Mutational analysis of a minibinder against a bacterial RidA family protein

The target is a bacterial RidA family protein.

Target sequence: MADIERSEPYAGLMHLSVAHGDTIYLAGIVADELGADMEGQTRDVLRQLDELAASHGLDRSRVLTATIFITDMAEKPAMNRAWQEFFDAAQLPTRATIGVADLGPGVRLEMVATLGR

Starting minibinder sequence: SMSPGEAERLRARVEELIARIEASPEKPKLLGFRSALRRLLYALERGDEAALEAEGEEFRAVVAEVARRVLGE

Predicted structure:
């Protein structure tokens, strides 16, 4: 039976990450610089993903899947530019991109990702 | 709703907490908290009362938790 390891509790609502066996489930990631455009917010989210992966002794090649919620599908090409800049083509995770009405003030995207140990 | 003085004090406190997270050796563990504080700061700067009301309980919990961790409060 694989162990479940929970990281920091957050606001009484969730944990920031949960690991089960070799898979790490991360809480949703939004940009720190909410005044930035989609390309900038995507770079910001991906930088945080790197930092989170590093905190588990991993790097971006260990990202297994990403589900990305965006508030304006017309901005997807800008997201894709930052995304392709970040990942080696041979190491791309799986991905889904989903349009939503709202992610809170200033937020253009929120990413839910998993890592493989 | 907050008075202008309360909002100004909260904004300054949030800015201090973010700066303390940036300086902390535990920063990687605090990124989700920093993101919430940045959303709170953004809402305060724009006077977005709907966002402040909708997320107020979460924001208060995050401010309190970060203050405990980085200021010893």
């Amino acid at each position: 039976m694989a162990d479940i390891e929970r990281s920091e509790p957050y606001a009484g609502l969730m944990h920031l990450s949960v690991a089960h066996g070799d898979t790490i489930y991360l809480a949703g990631i939004v940009a720190d610089e909410l005044g930035a455009d989609m390309e900038g917010q995507t770079r910001d989210v991906l930088r945080q993903l790197d930092e989170l992966a590093a905190s588990h002794g991993l790097d971006r090649s260990r990202v297994l899947t990403a589900t990305i919620f965006i508030t304006d599908m017309a901005e997807k090409p800008a997201m894709n530019r930052a995304w392709q800049e970040f990942f080696d083509a041979a190491q791309l995770p799986t991905r889904a991109t989903i349009g939503v009405a709202d992610l809170g003030p200033g937020v253009r995207l929120e990413m839910v990702a998993t890592l493989g140990r | 709703s907050m008075s202008p003085g309360e909002a100004e004090r909260l904004r300054a406190r949030v800015e201090e907490l973010i700066a303390r997270i940036e300086a902390s050796p535990e920063k990687p563990k605090l990124l989700g908290f920093r993101s919430a504080l940045r959303r709170l700061l953004y809402a305060l700067e724009r006077g977005d009362e709907a966002a402040l009301e909708a997320e107020g309980e979460e924001f208060r919990a995050v401010v309190a938790e970060v203050a405990r961790r980085v200021l010893g409060e």

All structures and changes in binding described here are predictions of a computational model, and none has been observed experimentally.

1. The mutation R39->H, in the binder's second helix, ranks worse than the starting design, which remains the template. Arginine lies against target loop residues L34 and V107. Histidine keeps L34, meets V30 and hydrogen-bonds to the backbone of A31, but no longer reaches V107, while binder Y42 loses target P105. These losses appear to outweigh the gains, which include a salt bridge from binder R38 to target D32.

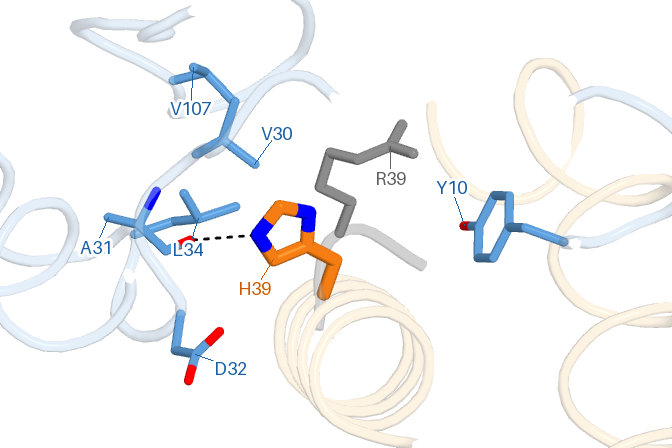
R39->H near target V30, A31, L34 and V107, with the old side chain in gray, the new one in orange and target residues in blue. Here and below, any dashes link polar atoms that lie close in one sampled model; the text goes by what most predictions agree on, which may be fewer bonds.

2. In the binder's third helix, A61->G ranks lower than the template. The alanine methyl group rests against target A11, whereas glycine makes no lasting contact with the target. Losing this small nonpolar contact probably matters, and glycine may also weaken the helix.

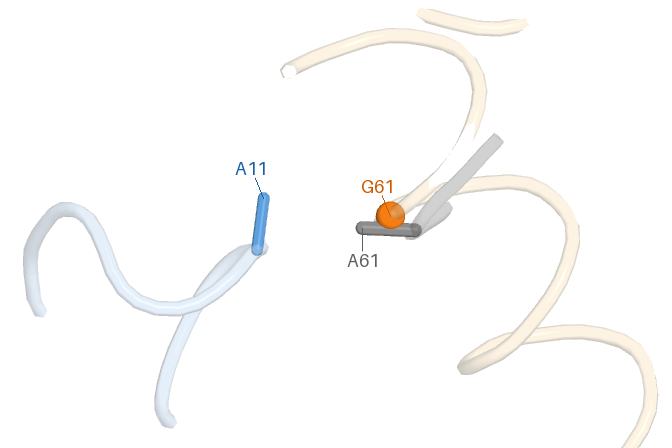
A61->G beside target A11.

3. The third-helix mutation E58->Y ranks far worse. The binder's glutamate hydrogen-bonds to target Y10 and fits against both Y10 and L13. With tyrosine, the model cannot place the binder reliably, so the new contacts are unknown. A bulky ring may be unable to reproduce the glutamate's fit against this loop.

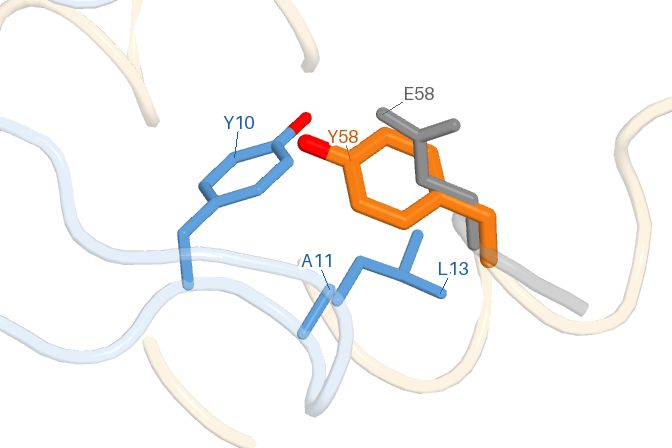
E58->Y, with the variant laid onto the template's pose, near target Y10, A11 and L13.

4. Y42->F, in the second helix, gives a lower-ranking design. Both rings contact target L34, P105 and G106, so the contacts do not explain the difference. The hydroxyl may suit a partly exposed position, but it makes no identified hydrogen bond to the target.

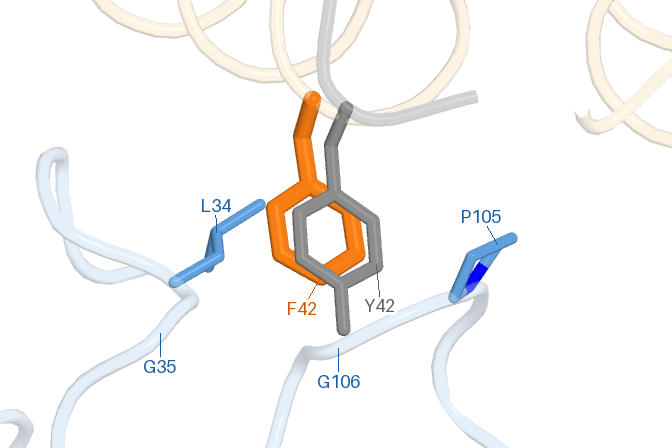
Y42->F among target L34, G35, P105 and G106.

5. With S35->G, also in the second helix, the ranking is essentially unchanged, and the template keeps its serine. That serine only grazes target V30 and D32, and glycine retains a faint contact with D32. The side chain seems to contribute little.

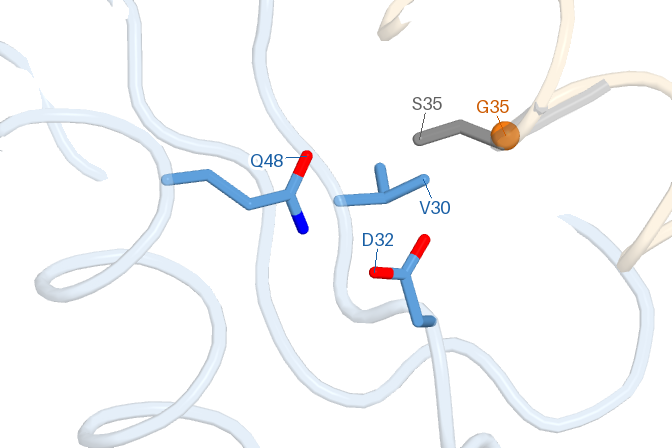
S35->G near target V30, D32 and Q48.

6. At the same binder position, S35->R ranks far lower. Serine's light contacts with target V30 and D32 give way to a complex with no dependable arrangement. Since glycine is tolerated, the likely difficulty is accommodating a long, charged side chain, rather than losing the serine hydroxyl.

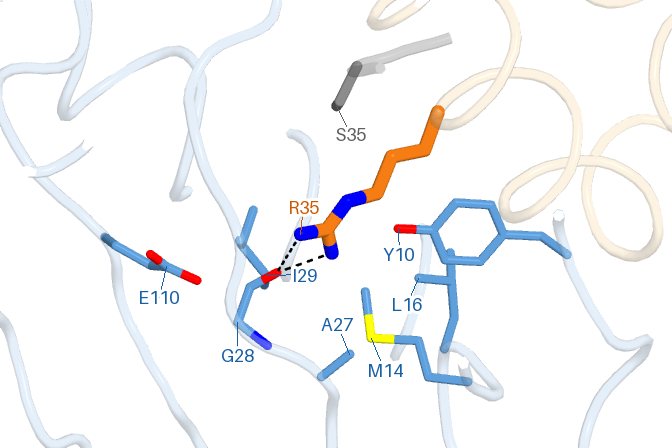
S35->R, shown with target Y10, M14, L16, A27, G28, I29 and E110.

7. E58->F ranks far worse than the template. As with tyrosine, the binder's placement becomes uncertain. Phenylalanine cannot supply the glutamate's hydrogen bond to target Y10, and the shared result suggests that an aromatic ring, with or without a hydroxyl, fits poorly beside target Y10 and L13.

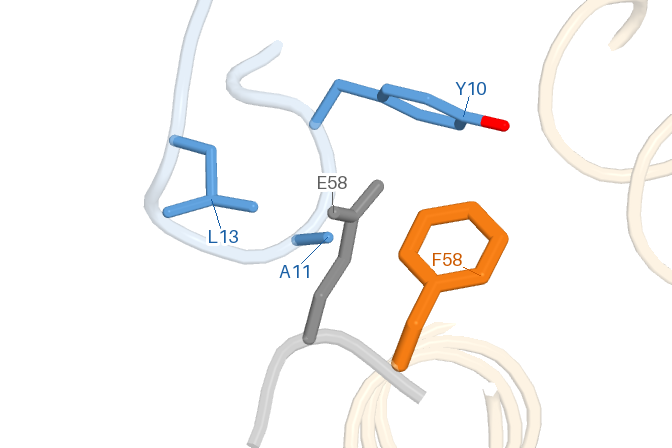
E58->F near target Y10, A11 and L13.

8. Further along the third helix, E65->Q ranks better and becomes the new template. Glutamate has no persistent target contact, while glutamine hydrogen-bonds to the backbone of target P9 and A11. The two side chains are similar in size, but the amide can donate hydrogen bonds to backbone carbonyls, which a charged carboxylate cannot. This plausibly accounts for the gain.

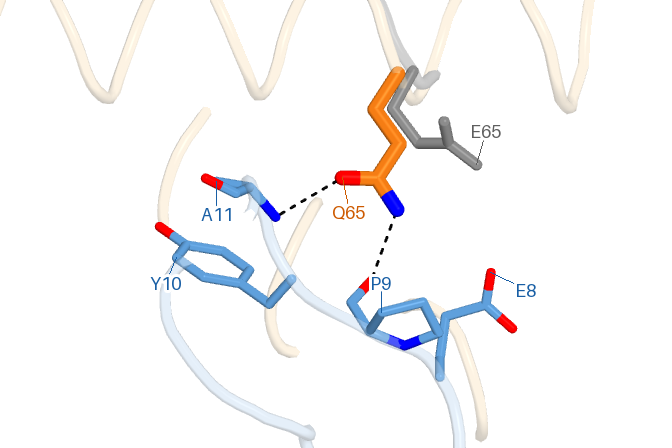
E65->Q alongside target E8, P9, Y10 and A11.

9. The second-helix mutation L31->E ranks worse than the Q65 template. Leucine sits against E51 and L52 on a target helix. Glutamate keeps the L52 contact but brings a negative charge close to target D32 and E51, and binder R34 loses its close packing with D32. Repulsion and poorer nonpolar contact are the likely costs.

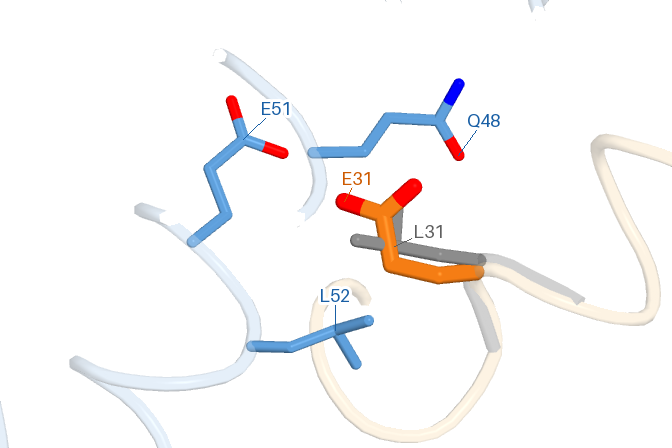
L31->E facing target Q48, E51 and L52.

10. R69->D, near the end of the third helix, leaves the ranking about where it is and is not adopted. Arginine forms a salt bridge with target E8, whereas aspartate has no stable target contact. Even charge reversal is tolerated, suggesting that this ion pair adds little to predicted binding.

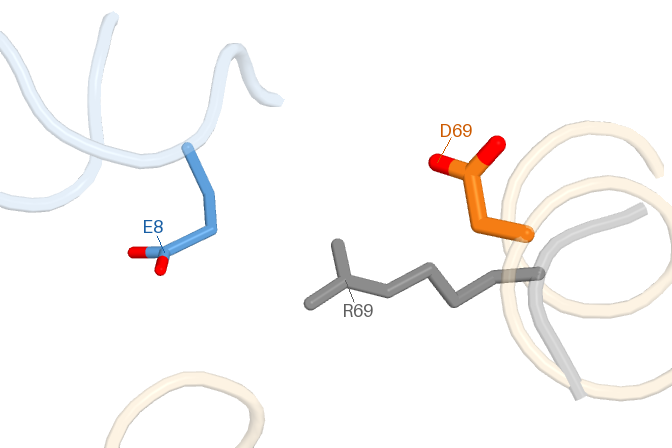
R69->D near target E8.

11. In the second helix, R34->Q ranks about level with the template, which stays as it is. Arginine lies against target D32 and forms a salt bridge with it, but also approaches the positively charged target R47. Glutamine merely brushes D32, and binder K27 now comes near R47. Removing an attraction and a repulsion together may leave little net effect.

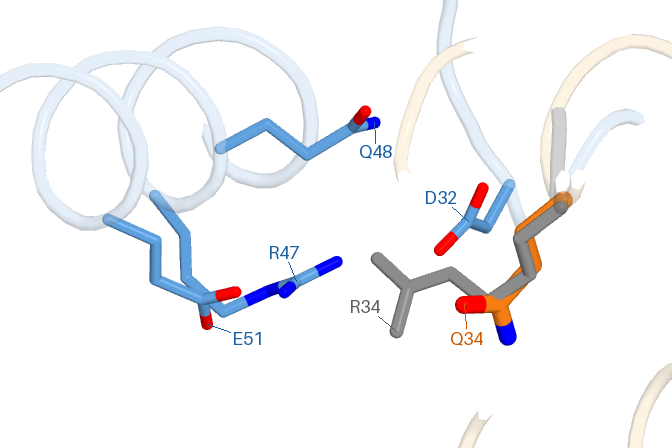
R34->Q among target D32, R47, Q48 and E51.

12. R34->K ranks higher and joins Q65 in the template. Lysine preserves the salt bridge to target D32, though not arginine's packing against it, and in this model is no longer close to target R47. Read alongside the glutamine variant, this suggests a benefit from keeping the attraction while easing the repulsion.

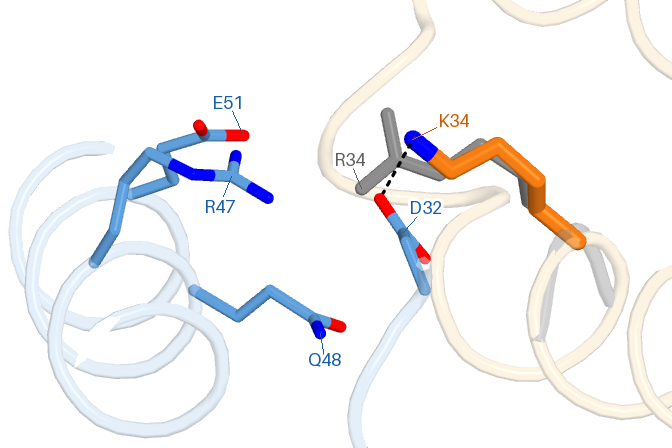
R34->K among target D32, R47, Q48 and E51.

13. The design ranks lower with G32->V, in the binder's second helix. Glycine makes only glancing contact with target Y10 and L16, and valine presses against both. The added nonpolar contact does not explain the decline. Possibly the branched side chain crowds a close approach between the proteins, or sits poorly in the helix.

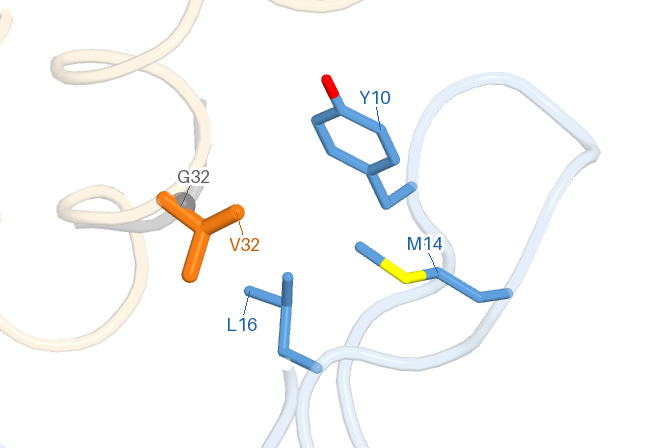
G32->V beside target Y10, M14 and L16.

14. A43->R, later in the same helix, ranks worse. Alanine only skims target P105, while arginine lies against it and hydrogen-bonds to its backbone. Elsewhere, binder R39 gains contact with target V30 and binder E22 moves away from the like-charged target D32. However, binder A51 loses P105 and binder K34 approaches target R47. These last changes may offset the gains, though no single cause is isolated.

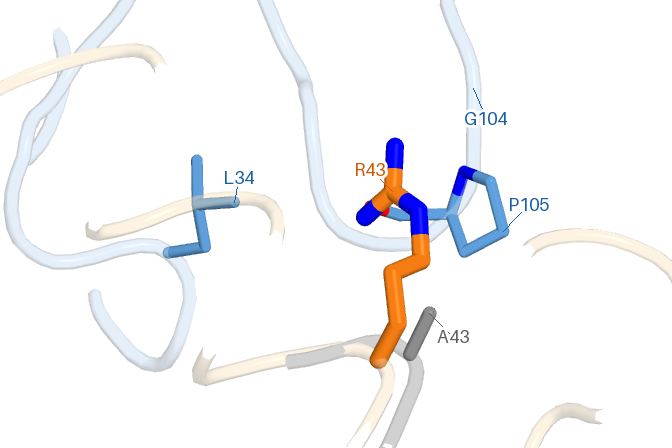
A43->R near target L34, G104 and P105.

15. The second-helix mutation R38->Y ranks better and is carried forward with K34 and Q65. Arginine forms salt bridges with target D32 and E33, whereas tyrosine keeps only the packing against D32. Binder K34 also comes close to target R47 again, so that proximity is evidently tolerable. The contacts do not account for the improvement, although a ring may cover this loop at a lower cost in side-chain flexibility.

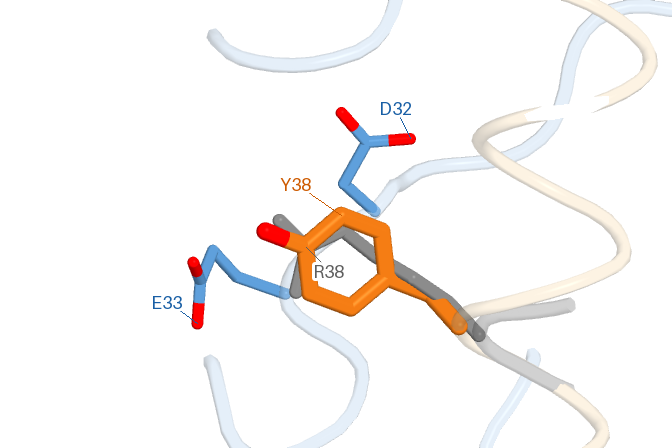
R38->Y beside target D32 and E33.

16. E58->M ranks below the template and is not retained. Methionine preserves the contacts with target Y10 and L13 but loses the hydrogen bond to Y10. Its decline is milder than those of the aromatic variants, consistent with a flexible chain fitting the space while the carboxylate supplies a useful polar interaction.

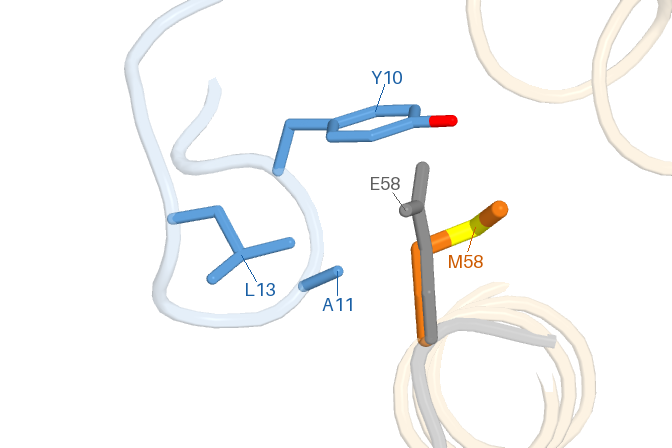
E58->M near target Y10, A11 and L13.

The best design overall is the template from step 15, which combines E65->Q, R34->K and R38->Y. It ranks far better than the starting design, and its interface is predicted with confidence.

Final minibinder sequence: SMSPGEAERLRARVEELIARIEASPEKPKLLGFKSALYRLLYALERGDEAALEAEGEEFRAVVAQVARRVLGE

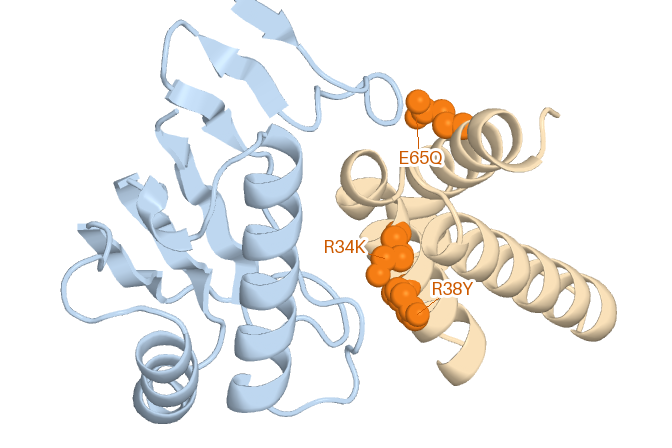
The whole final complex, with the target in pale blue, the binder in pale orange and side chains that differ from the start as orange spheres.

The predictions favor a binder whose second and third helices fit closely against the target's loops. Along target E8 to L13, they favor glutamate at binder position 58 to hydrogen-bond with Y10, glutamine at 65 to engage the backbone, and alanine over glycine at 61. Binder F33, A36 and V62 also surround target Y10 in the model, although their contributions are untested.

Around target D32, the preferred binder residues are lysine at 34 for a salt bridge and tyrosine at 38 for packing. Against target L34 and the P105 loop, arginine at 39 and tyrosine at 42 rank above the alternatives tried, while leucine at 31 suits the helical surface at target E51 and L52.

The predictions argue against aromatic rings or methionine at binder position 58, a negative charge at 31, and the larger side chains tried at 32, 35 and 43, where small residues are preferred. Additional contacts do not by themselves improve predicted binding, and salt bridges differ in value: the one from position 34 appears useful, whereas those from 38 and 69 can be given up.